# Antibody variants against a CSD domain-containing protein

The target was a CSD domain-containing protein: MSTGKVKFFNQTKGFGFIIEDESNTEYFVHSTGLIDNIDEGDSVEFELVEGRKGMIAGEVKKVS

The starting antibody Fv, its heavy chain (HC) and light chain (LC) each numbered sequentially, was: VH: QVQLVESGGGVVQPGRSLRLSCAASGFTFSKYAMHWVRQAPGKGLEWVAVILAKKSQKYSVDSVKGRFTISRDNSKNTLFLQMNSLRAEDTAVYYCAKDIDSYYDQYGMDVWGQGTTVTVSS VL: QSVLTQPPSVSAAPGQKVTISCSGSSSNLRFRAVSWYQQLPGTAPKLLIYDNDERPSGIPDRFSGSKSGTSTTLGITGLQTGDEADYYCGTLKNGTRNWVFGGGTKLTVL

The predicted pose of the binder on its target:
Amino acid sequence: MSTGKVKFFNQTKGFGFIIEDESNTEYFVHSTGLIDNIDEGDSVEFELVEGRKGMIAGEVKKVS
Amino acid sequence: QVQLVESGGGVVQPGRSLRLSCAASGFTFSKYAMHWVRQAPGKGLEWVAVILAKKSQKYSVDSVKGRFTISRDNSKNTLFLQMNSLRAEDTAVYYCAKDIDSYYDQYGMDVWGQGTTVTVSS
Amino acid sequence: QSVLTQPPSVSAAPGQKVTISCSGSSSNLRFRAVSWYQQLPGTAPKLLIYDNDERPSGIPDRFSGSKSGTSTTLGITGLQTGDEADYYCGTLKNGTRNWVFGGGTKLTVL
């Protein structure tokens, strides 16, 4: 379980990035990895899952 | 060629159990989310359950929670639906379906089986 | 929460074009990818469109998809009698990992 903030999410293209709180690592998120709709600045919980080019954010829930 | 074949349907009385199987071939089964979708006679499609490839997480429609359990055996390329406490409204053709993408779960269902019929009647 | 609404039926003559709408009752549909399914009489469903407008291999380009806000549309041009079928939209419901289908649209080719 990781926490972070949404850097951005493009609603039309269905992707964005989340900045993990502790590491400041940016993780890609695809719309299929979302439980909740998210937008820039939202605080989230997420899981790291295997993507095509390394780890990405999945099971993303808004916490605020 | 990707193929899904359902089995295990039949006629049962309310309150009884059935276990459906879906034999998969032609793709790396363990990498894809798998679904059960049902269709009552003369009605539309109703999604029933999914088991994700990643961490084998499971989700189901509220009307079957606590009664139906989706599961998979990756060593046998087989998807299951355990259906307990069956009710008349569970009468339907049950399809298994493969998610289209191995990295994005629940992106759409590209390959479907031909279905197995479950009839719940007294 | 989110319910996908489709017209119950549409009809047109061979060679014509039709559109089938699928709309959500909430903003959920804005960020979700929609897929479309064809079910010919007596057969299993078949994927026509995914990710709003992408065609899987083997689907002719006379089938098209589009999405605008909370509404999506399946377009079919050059209608053939073999297109007579039920058509469903589907997507992830916001706030869950539960999938949902629309109620279906029966296409009659007259």
């Amino acid at each position: 379980m990781s926490t972070g903030k949404v850097k951005f999410f493009n609603q039309t293209k269905g992707f964005g990035f989340i900045i993990e709180d502790e590491s400041n690592t940016e993780y890609f998120v695809h719309s299929t990895g979302l439980i909740d709709n998210i937008d820039e600045g939202d605080s989230v919980e997420f899981e790291l899952v295997e993507g095509r080019k390394g780890m990405i954010a999945g099971e993303v829930k808004k916490v605020s | 060629q990707v193929q899904l074949v359902e089995s295990g349907g039949g006629v049962v009385q309310p309150g009884r159990s059935l276990r459906l199987s879906c034999a998969a071939s032609g793709f790396t089964f363990s990498k894809y989310a798998m679904h059960w979708v049902r269709q009552a006679p003369g009605k539309g499609l109703e999604w029933v359950a999914v088991i994700l490839a990643k961490k084998s997480q499971k989700y189901s429609v509220d009307s079957v929670k606590g009664r139906f359990t989706i599961s998979r055996d990756n060593s046998k390329n087989t998807l299951f639906l355990q259906m307990n406490s069956l009710r008349a409204e569970d009468t339907a053709v049950y399809y298994c379906a493969k998610d289209i993408d191995s990295y994005y779960d629940q992106y759409g269902m590209d390959v479907w089986g031909q279905g197995t019929t479950v009839t719940v009647s007294s | 929460q989110s319910v996908l609404t489709q017209p119950p039926s549409v009809s047109a003559a061979p060679g014509q074009k039709v559109t089938i709408s699928c709309s959500g009752s909430s903003s959920n549909l804005r960020f979700r990818a929609v897929s479309w399914y064809q079910q010919l009489p007596g057969t299993a469903p078949k994927l026509l469109i995914y990710d709003n407008d992408e065609r899987p291999s083997g689907i002719p380009d006379r089938f098209s998809g589009s999405k605008s806000g909370t509404s999506t549309t399946l377009g079919i041009t050059g209608l053939q009698t073999g297109d007579e079928a039920d058509y469903y939209c589907g997507t992830l419901k916001n706030g869950t990992r539960n999938w949902v289908f629309g109620g279906g649209t029966k296409l009659t080719v007259l």

All structures and binding effects described here came from computation, not from measurement.

## Trial 1: HC Y103Q

In the starting design, HC Tyr103 of CDR-H3 lay against target residues Glu50, Gly51 and Arg52. The change Y103Q replaced its aromatic ring with a flexible, polar side chain.

The variant underperformed the start in silico. Gln103 could not be placed reliably, so its contacts were unknown, but glutamine probably covered this stretch less well than a broad ring. The start remained the working design.

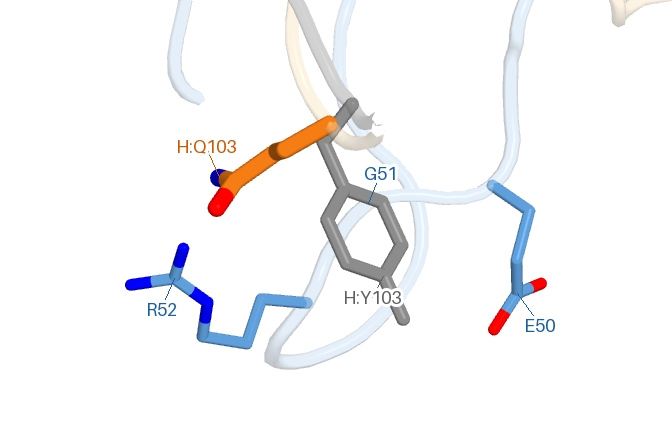
HC Y103Q is shown with the old side chain in gray, the new one in orange, and target Glu50, Gly51 and Arg52 in blue. Only one of the repeated predictions is pictured each time, with dashes for its possible hydrogen bonds; the discussion ignores those that don't recur across predictions.

## Trial 2: LC R32Y

LC Arg32, in CDR-L1, formed hydrogen bonds to the target backbone at Ser31, Leu34 and Ile35. R32Y put a tyrosine in its place.

This change was predicted to diminish binding greatly and was dropped. No dependable structure emerged. Arginine can bend to offer hydrogen bonds to several backbone carbonyls, an arrangement that a rigid ring with a lone hydroxyl was unlikely to reproduce.

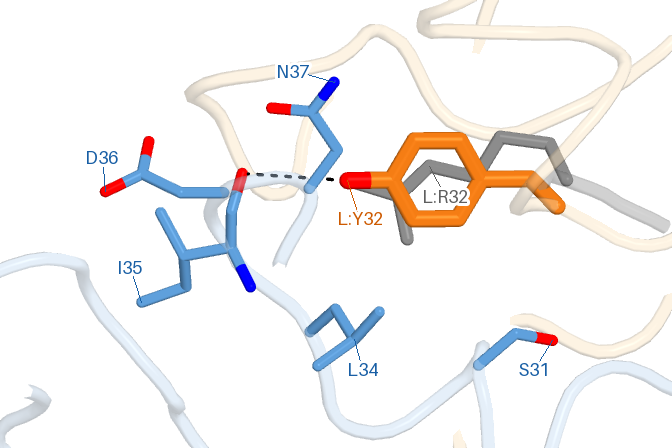
LC R32Y is shown beside target Ser31 and Leu34 through Asn37.

## Trial 3: HC Y104I

Y104I substituted isoleucine for HC Tyr104, a CDR-H3 residue that rested on target His30 and Thr32.

In silico, the isoleucine variant underperformed the working design, which was retained. The new side chain's position was uncertain. Isoleucine is hydrophobic but short and branched, so it may have lacked the reach and flat face that suit a neighboring histidine ring.

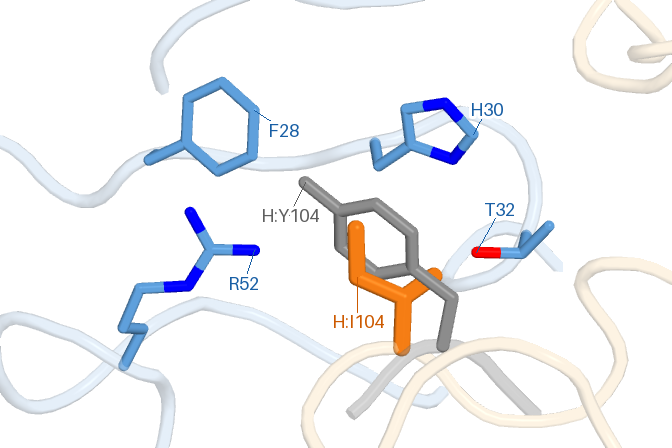
HC Y104I is shown with target Phe28, His30, Thr32 and Arg52.

## Trial 4: HC D101I

HC Asp101, also in CDR-H3, made a salt bridge with target Arg52. D101I exchanged its carboxylate for a nonpolar side chain.

Predicted binding diminished, and aspartate stayed. Although the model gave no trustworthy placement for Ile101, isoleucine cannot form a salt bridge. Loss of the charge pair was therefore the simplest explanation.

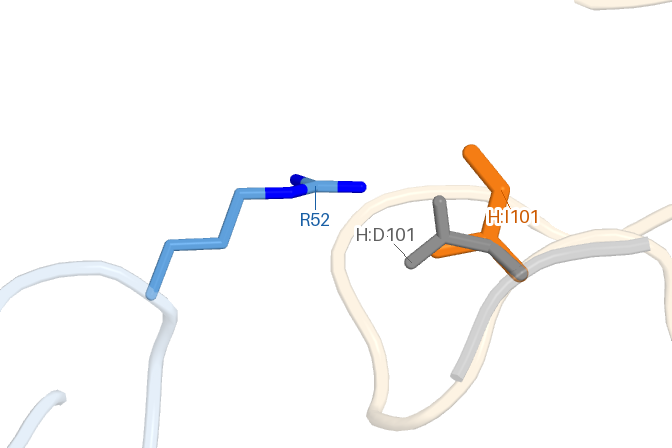
HC D101I is shown near target Arg52, with the variant laid onto the earlier design's pose.

## Trial 5: HC Y103D

Y103D introduced aspartate at HC Tyr103, whose ring contacted target Glu50, Gly51 and Arg52.

The variant underperformed by a wide margin in silico and was set aside. Its contacts could not be assigned. An acid might in principle have paired with target Arg52, but aspartate offered little packing surface and may also have been repelled by target Glu50.

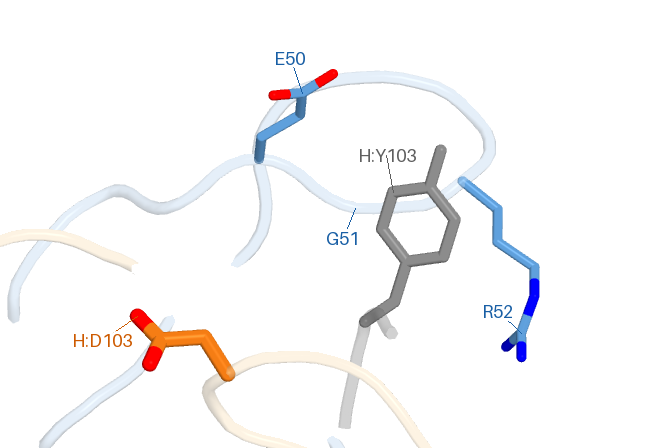
HC Y103D is superimposed on the earlier design's pose, next to target Glu50, Gly51 and Arg52.

## Trial 6: LC R97Q

LC Arg97, in CDR-L3, hydrogen-bonded to the backbone of target Thr32, leaned against Ile35 and formed a salt bridge with Glu59. R97Q made this residue shorter and neutral.

Binding was predicted to diminish sharply, so arginine was kept. The variant's geometry remained unresolved. Glutamine can donate hydrogen bonds, but it had no charge to offer target Glu59 and probably could not span the same partners.

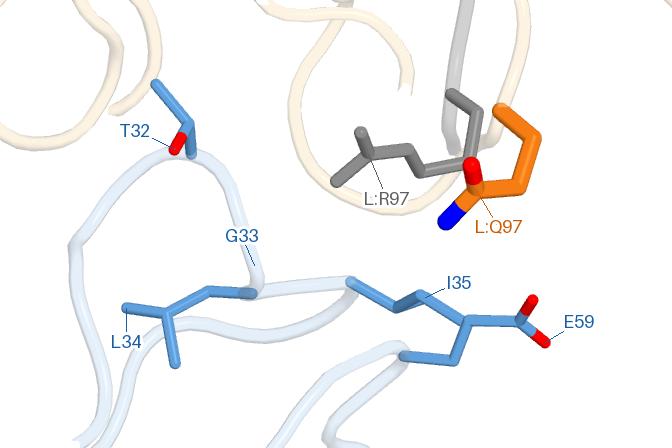
LC R97Q is shown with target Thr32 through Ile35 and Glu59.

## Trial 7: LC F31L

The ring of LC Phe31, in CDR-L1, sat against target Leu34, Asp36 and Asn37. F31L replaced it with a smaller aliphatic group.

Leucine underperformed phenylalanine in silico and was not carried forward. The modelled arrangement was too uncertain to interpret, but the outcome suggested that ring size or shape mattered here in addition to hydrophobicity.

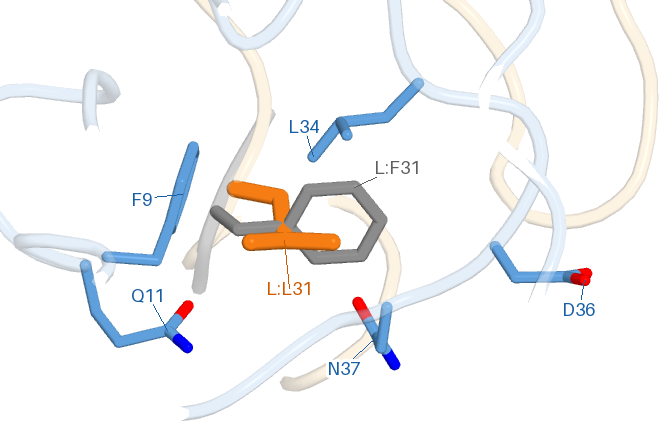
LC F31L is shown among target Phe9, Gln11, Leu34, Asp36 and Asn37.

## Trial 8: HC Q57K

HC Gln57, in CDR-H2, only grazed target Glu59. Q57K exchanged its neutral amide for a longer, positively charged side chain.

The change was predicted to boost binding and became part of the working design. Lys57 formed a salt bridge with target Glu47. Elsewhere, LC Arg97 gained a hydrogen bond to the backbone of target Leu34 and packing against Glu59. The benefit most likely came from matching a positive charge to this acidic patch.

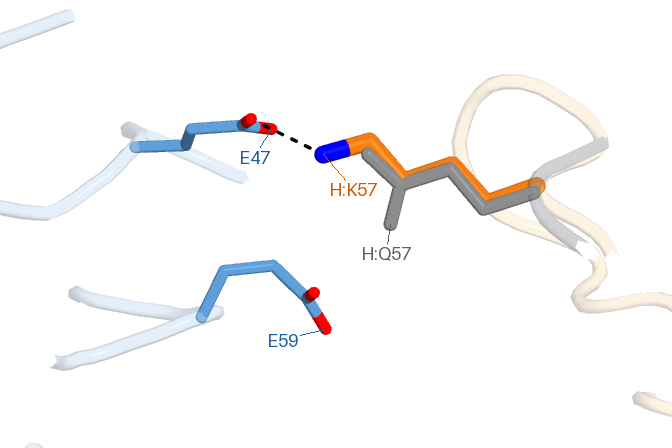
HC Q57K is shown with target Glu47 and Glu59.

## Trial 9: LC R32L

In the new working design, LC Arg32 hydrogen-bonded to the backbone of target Leu34 and Ile35. R32L made the side chain nonpolar.

This variant underperformed in silico and was discarded. Leu32 packed against target Ser31 without arginine's hydrogen bonds, and LC Phe31 lost contact with target Asp36. LC Ser27 and LC Asn94 gained hydrogen bonds to target Asn37, apparently too little compensation. Both leucine and tyrosine thus pointed to the value of arginine's hold on the backbone.

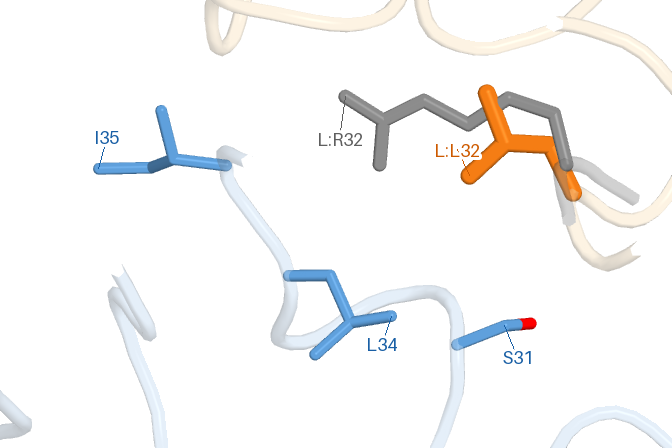
LC R32L is shown beside target Ser31, Leu34 and Ile35.

## Trial 10: HC Y103G

Y103G removed the side chain of HC Tyr103, which still lay along target Glu50, Gly51 and Arg52.

Computed binding diminished steeply, and tyrosine was retained. There was no reliable model of the variant's contacts. Glycine presumably gave up the packing and may have loosened CDR-H3. Taken with glutamine and aspartate, it suggested a need for a large surface here, since the smallest replacements cost most.

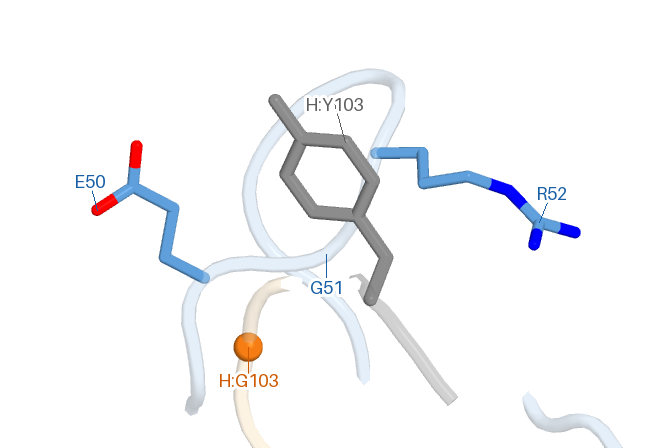
HC Y103G is shown against target Glu50, Gly51 and Arg52.

## Trial 11: HC K57N

HC Lys57 was paired with target Glu47 in a salt bridge. K57N substituted a short, uncharged amide.

Asparagine underperformed in silico, leaving lysine in the working design. Asn57 made only marginal contact with target Glu47 and Glu59. Since neither glutamine nor asparagine matched lysine, positive charge with sufficient reach appeared to be the useful property.

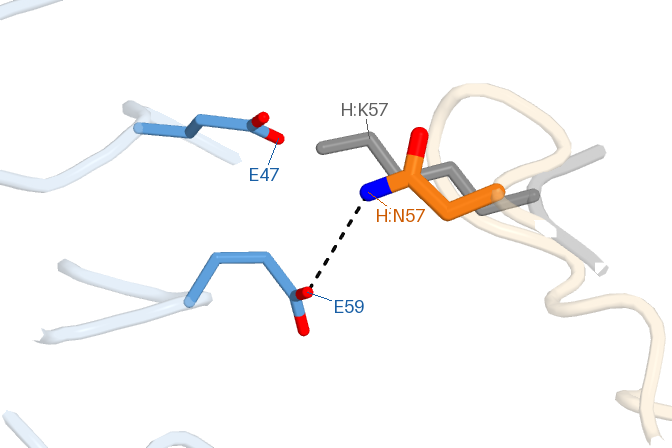
HC K57N is shown near target Glu47 and Glu59.

## Trial 12: LC F31Y

F31Y added a hydroxyl to the ring of LC Phe31, which touched target Leu34, Asp36 and Asn37.

The variant outperformed the working design in silico and replaced it. Tyr31 packed against target Phe9, Gln11, Asn37 and Asp39, and hydrogen-bonded to Gln11 and Asp39. In addition, HC Lys57 gained packing with target Glu59, LC Arg32 with target Leu34, and the LC Ser27 backbone hydrogen-bonded to target Asn37. Tyrosine probably succeeded by keeping the ring that leucine lacked while engaging polar neighbors.

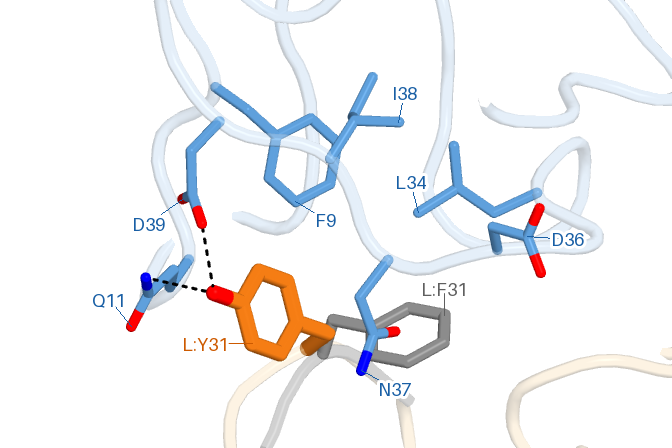
LC F31Y is shown with target Phe9, Gln11, Leu34 and Asp36 through Asp39.

## Trial 13: LC R30N

LC Arg30, in CDR-L1, rested against target Gln11. R30N shortened the side chain and removed its charge.

Predicted binding was essentially unchanged, and the working design kept arginine. Asn30 merely brushed target Gln11, which implied that the original contact contributed little. Unlike LC Arg32 and LC Arg97, this arginine had made no hydrogen bond to the target.

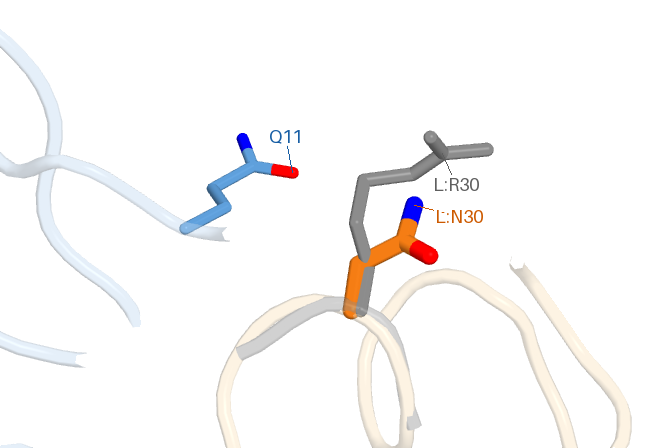
LC R30N is shown next to target Gln11.

## Trial 14: HC Y107P

HC Tyr107, in CDR-H3, contacted target His30 and Thr32. Y107P placed proline at this position.

The result underperformed severely in silico and was rejected. Pro107 still touched both residues, but contacts shifted elsewhere. HC Tyr104 gained target Val49, and HC Asp105 gained target His30 and Arg52. Meanwhile, HC Asp101 lost its salt bridge to target Arg52, and HC Lys54 and Lys57 lost their packing against target Val49 and Glu59, respectively. Proline's constrained backbone may have reshaped the loop and disturbed the wider HC interface.

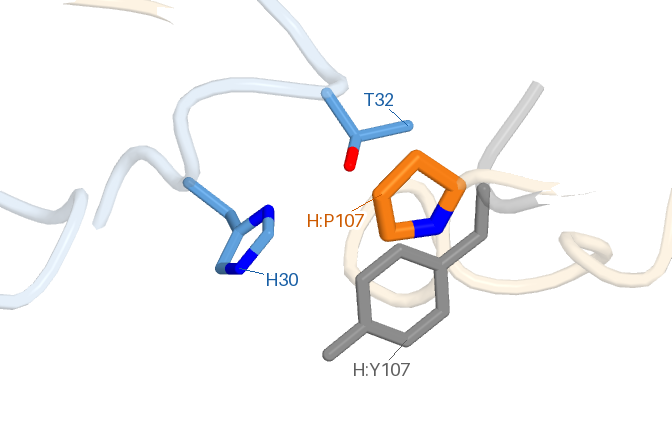
HC Y107P is shown with target His30 and Thr32.

## Trial 15: LC L92Y

L92Y enlarged LC Leu92, a CDR-L3 residue lying against target Thr32, to tyrosine.

The change was predicted to diminish binding greatly, so leucine stayed. Tyr92 kept the packing and added hydrogen bonds to the target backbone at Ser31, Thr32 and Leu34, while HC Lys57 gained a salt bridge to target Glu59. However, LC Arg32 lost its hydrogen bond and packing with target Leu34, and HC Tyr104 lost contact with target Phe28. The ring may have crowded LC Arg32, although the contacts alone did not explain so large a decline.

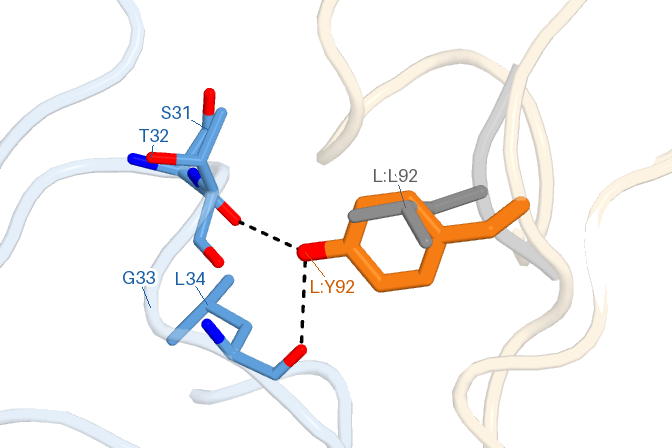
LC L92Y is shown beside target Ser31 through Leu34.

## Trial 16: LC G95A

LC Gly95, in CDR-L3, shared a backbone-to-backbone hydrogen bond with target Ile35. G95A added a methyl group.

Alanine underperformed glycine in silico and was not adopted. The hydrogen bond survived, but LC Arg97 lost its packing against target Glu59. The methyl may have strained a loop conformation better suited to glycine, though the contacts offered only weak evidence.

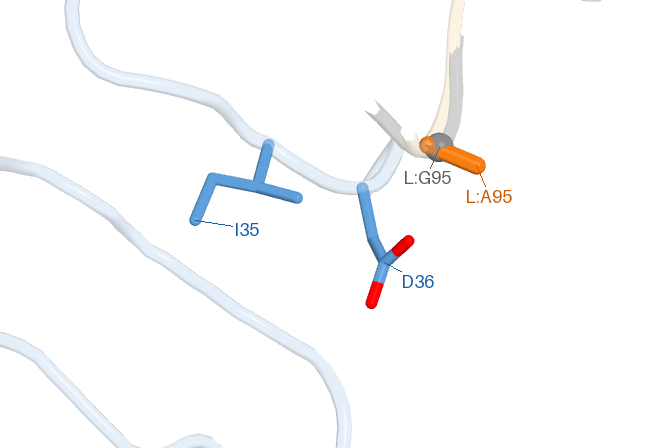
LC G95A is shown with target Ile35 and Asp36.

## The resulting design

The best design in the series carried HC Q57K/LC F31Y: VH: QVQLVESGGGVVQPGRSLRLSCAASGFTFSKYAMHWVRQAPGKGLEWVAVILAKKSKKYSVDSVKGRFTISRDNSKNTLFLQMNSLRAEDTAVYYCAKDIDSYYDQYGMDVWGQGTTVTVSS VL: QSVLTQPPSVSAAPGQKVTISCSGSSSNLRYRAVSWYQQLPGTAPKLLIYDNDERPSGIPDRFSGSKSGTSTTLGITGLQTGDEADYYCGTLKNGTRNWVFGGGTKLTVL

It far outperformed the start in silico, and its interface was modelled with moderate confidence.

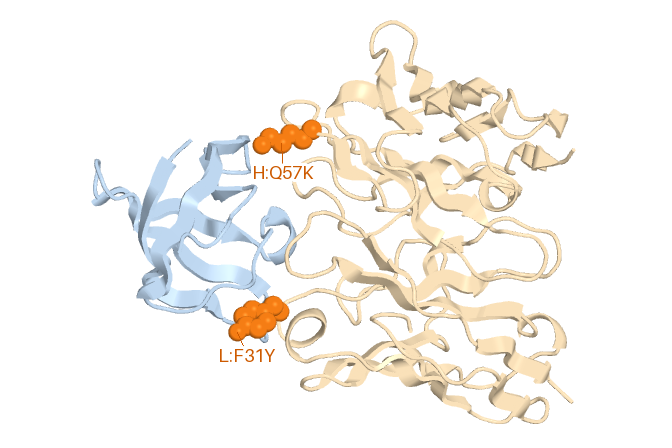
The whole final complex is shown with the target in pale blue, the binder in pale orange, and side chains that differ from the start as orange spheres.

## What the predictions favored

Along target Ser31 to Asn37, the predictions favored arginine at LC 32 and LC 97, long hydrogen-bond donors that reached the target backbone. They also favored complementary charges: LC Arg97 with target Glu59, HC Lys57 with target Glu47, and HC Asp101 with target Arg52.

Tyrosines supplied much of the packing. HC Tyr103 covered target Gly51 and Arg52, while HC Tyr104 and Tyr107 met target His30 and Thr32. At LC 31, the preferred side chain combined a ring with a hydroxyl, in reach of target Gln11 and Asp39. LC 30, by contrast, tolerated the one replacement tried.

The predictions argued against trading these rings for smaller side chains, neutralizing the paired charges, placing proline at HC 107, or enlarging LC Leu92 or Gly95. Added contacts alone did not ensure better predicted binding. The changes that helped gave a nearby polar target residue a suitable partner while leaving the other anchors in place.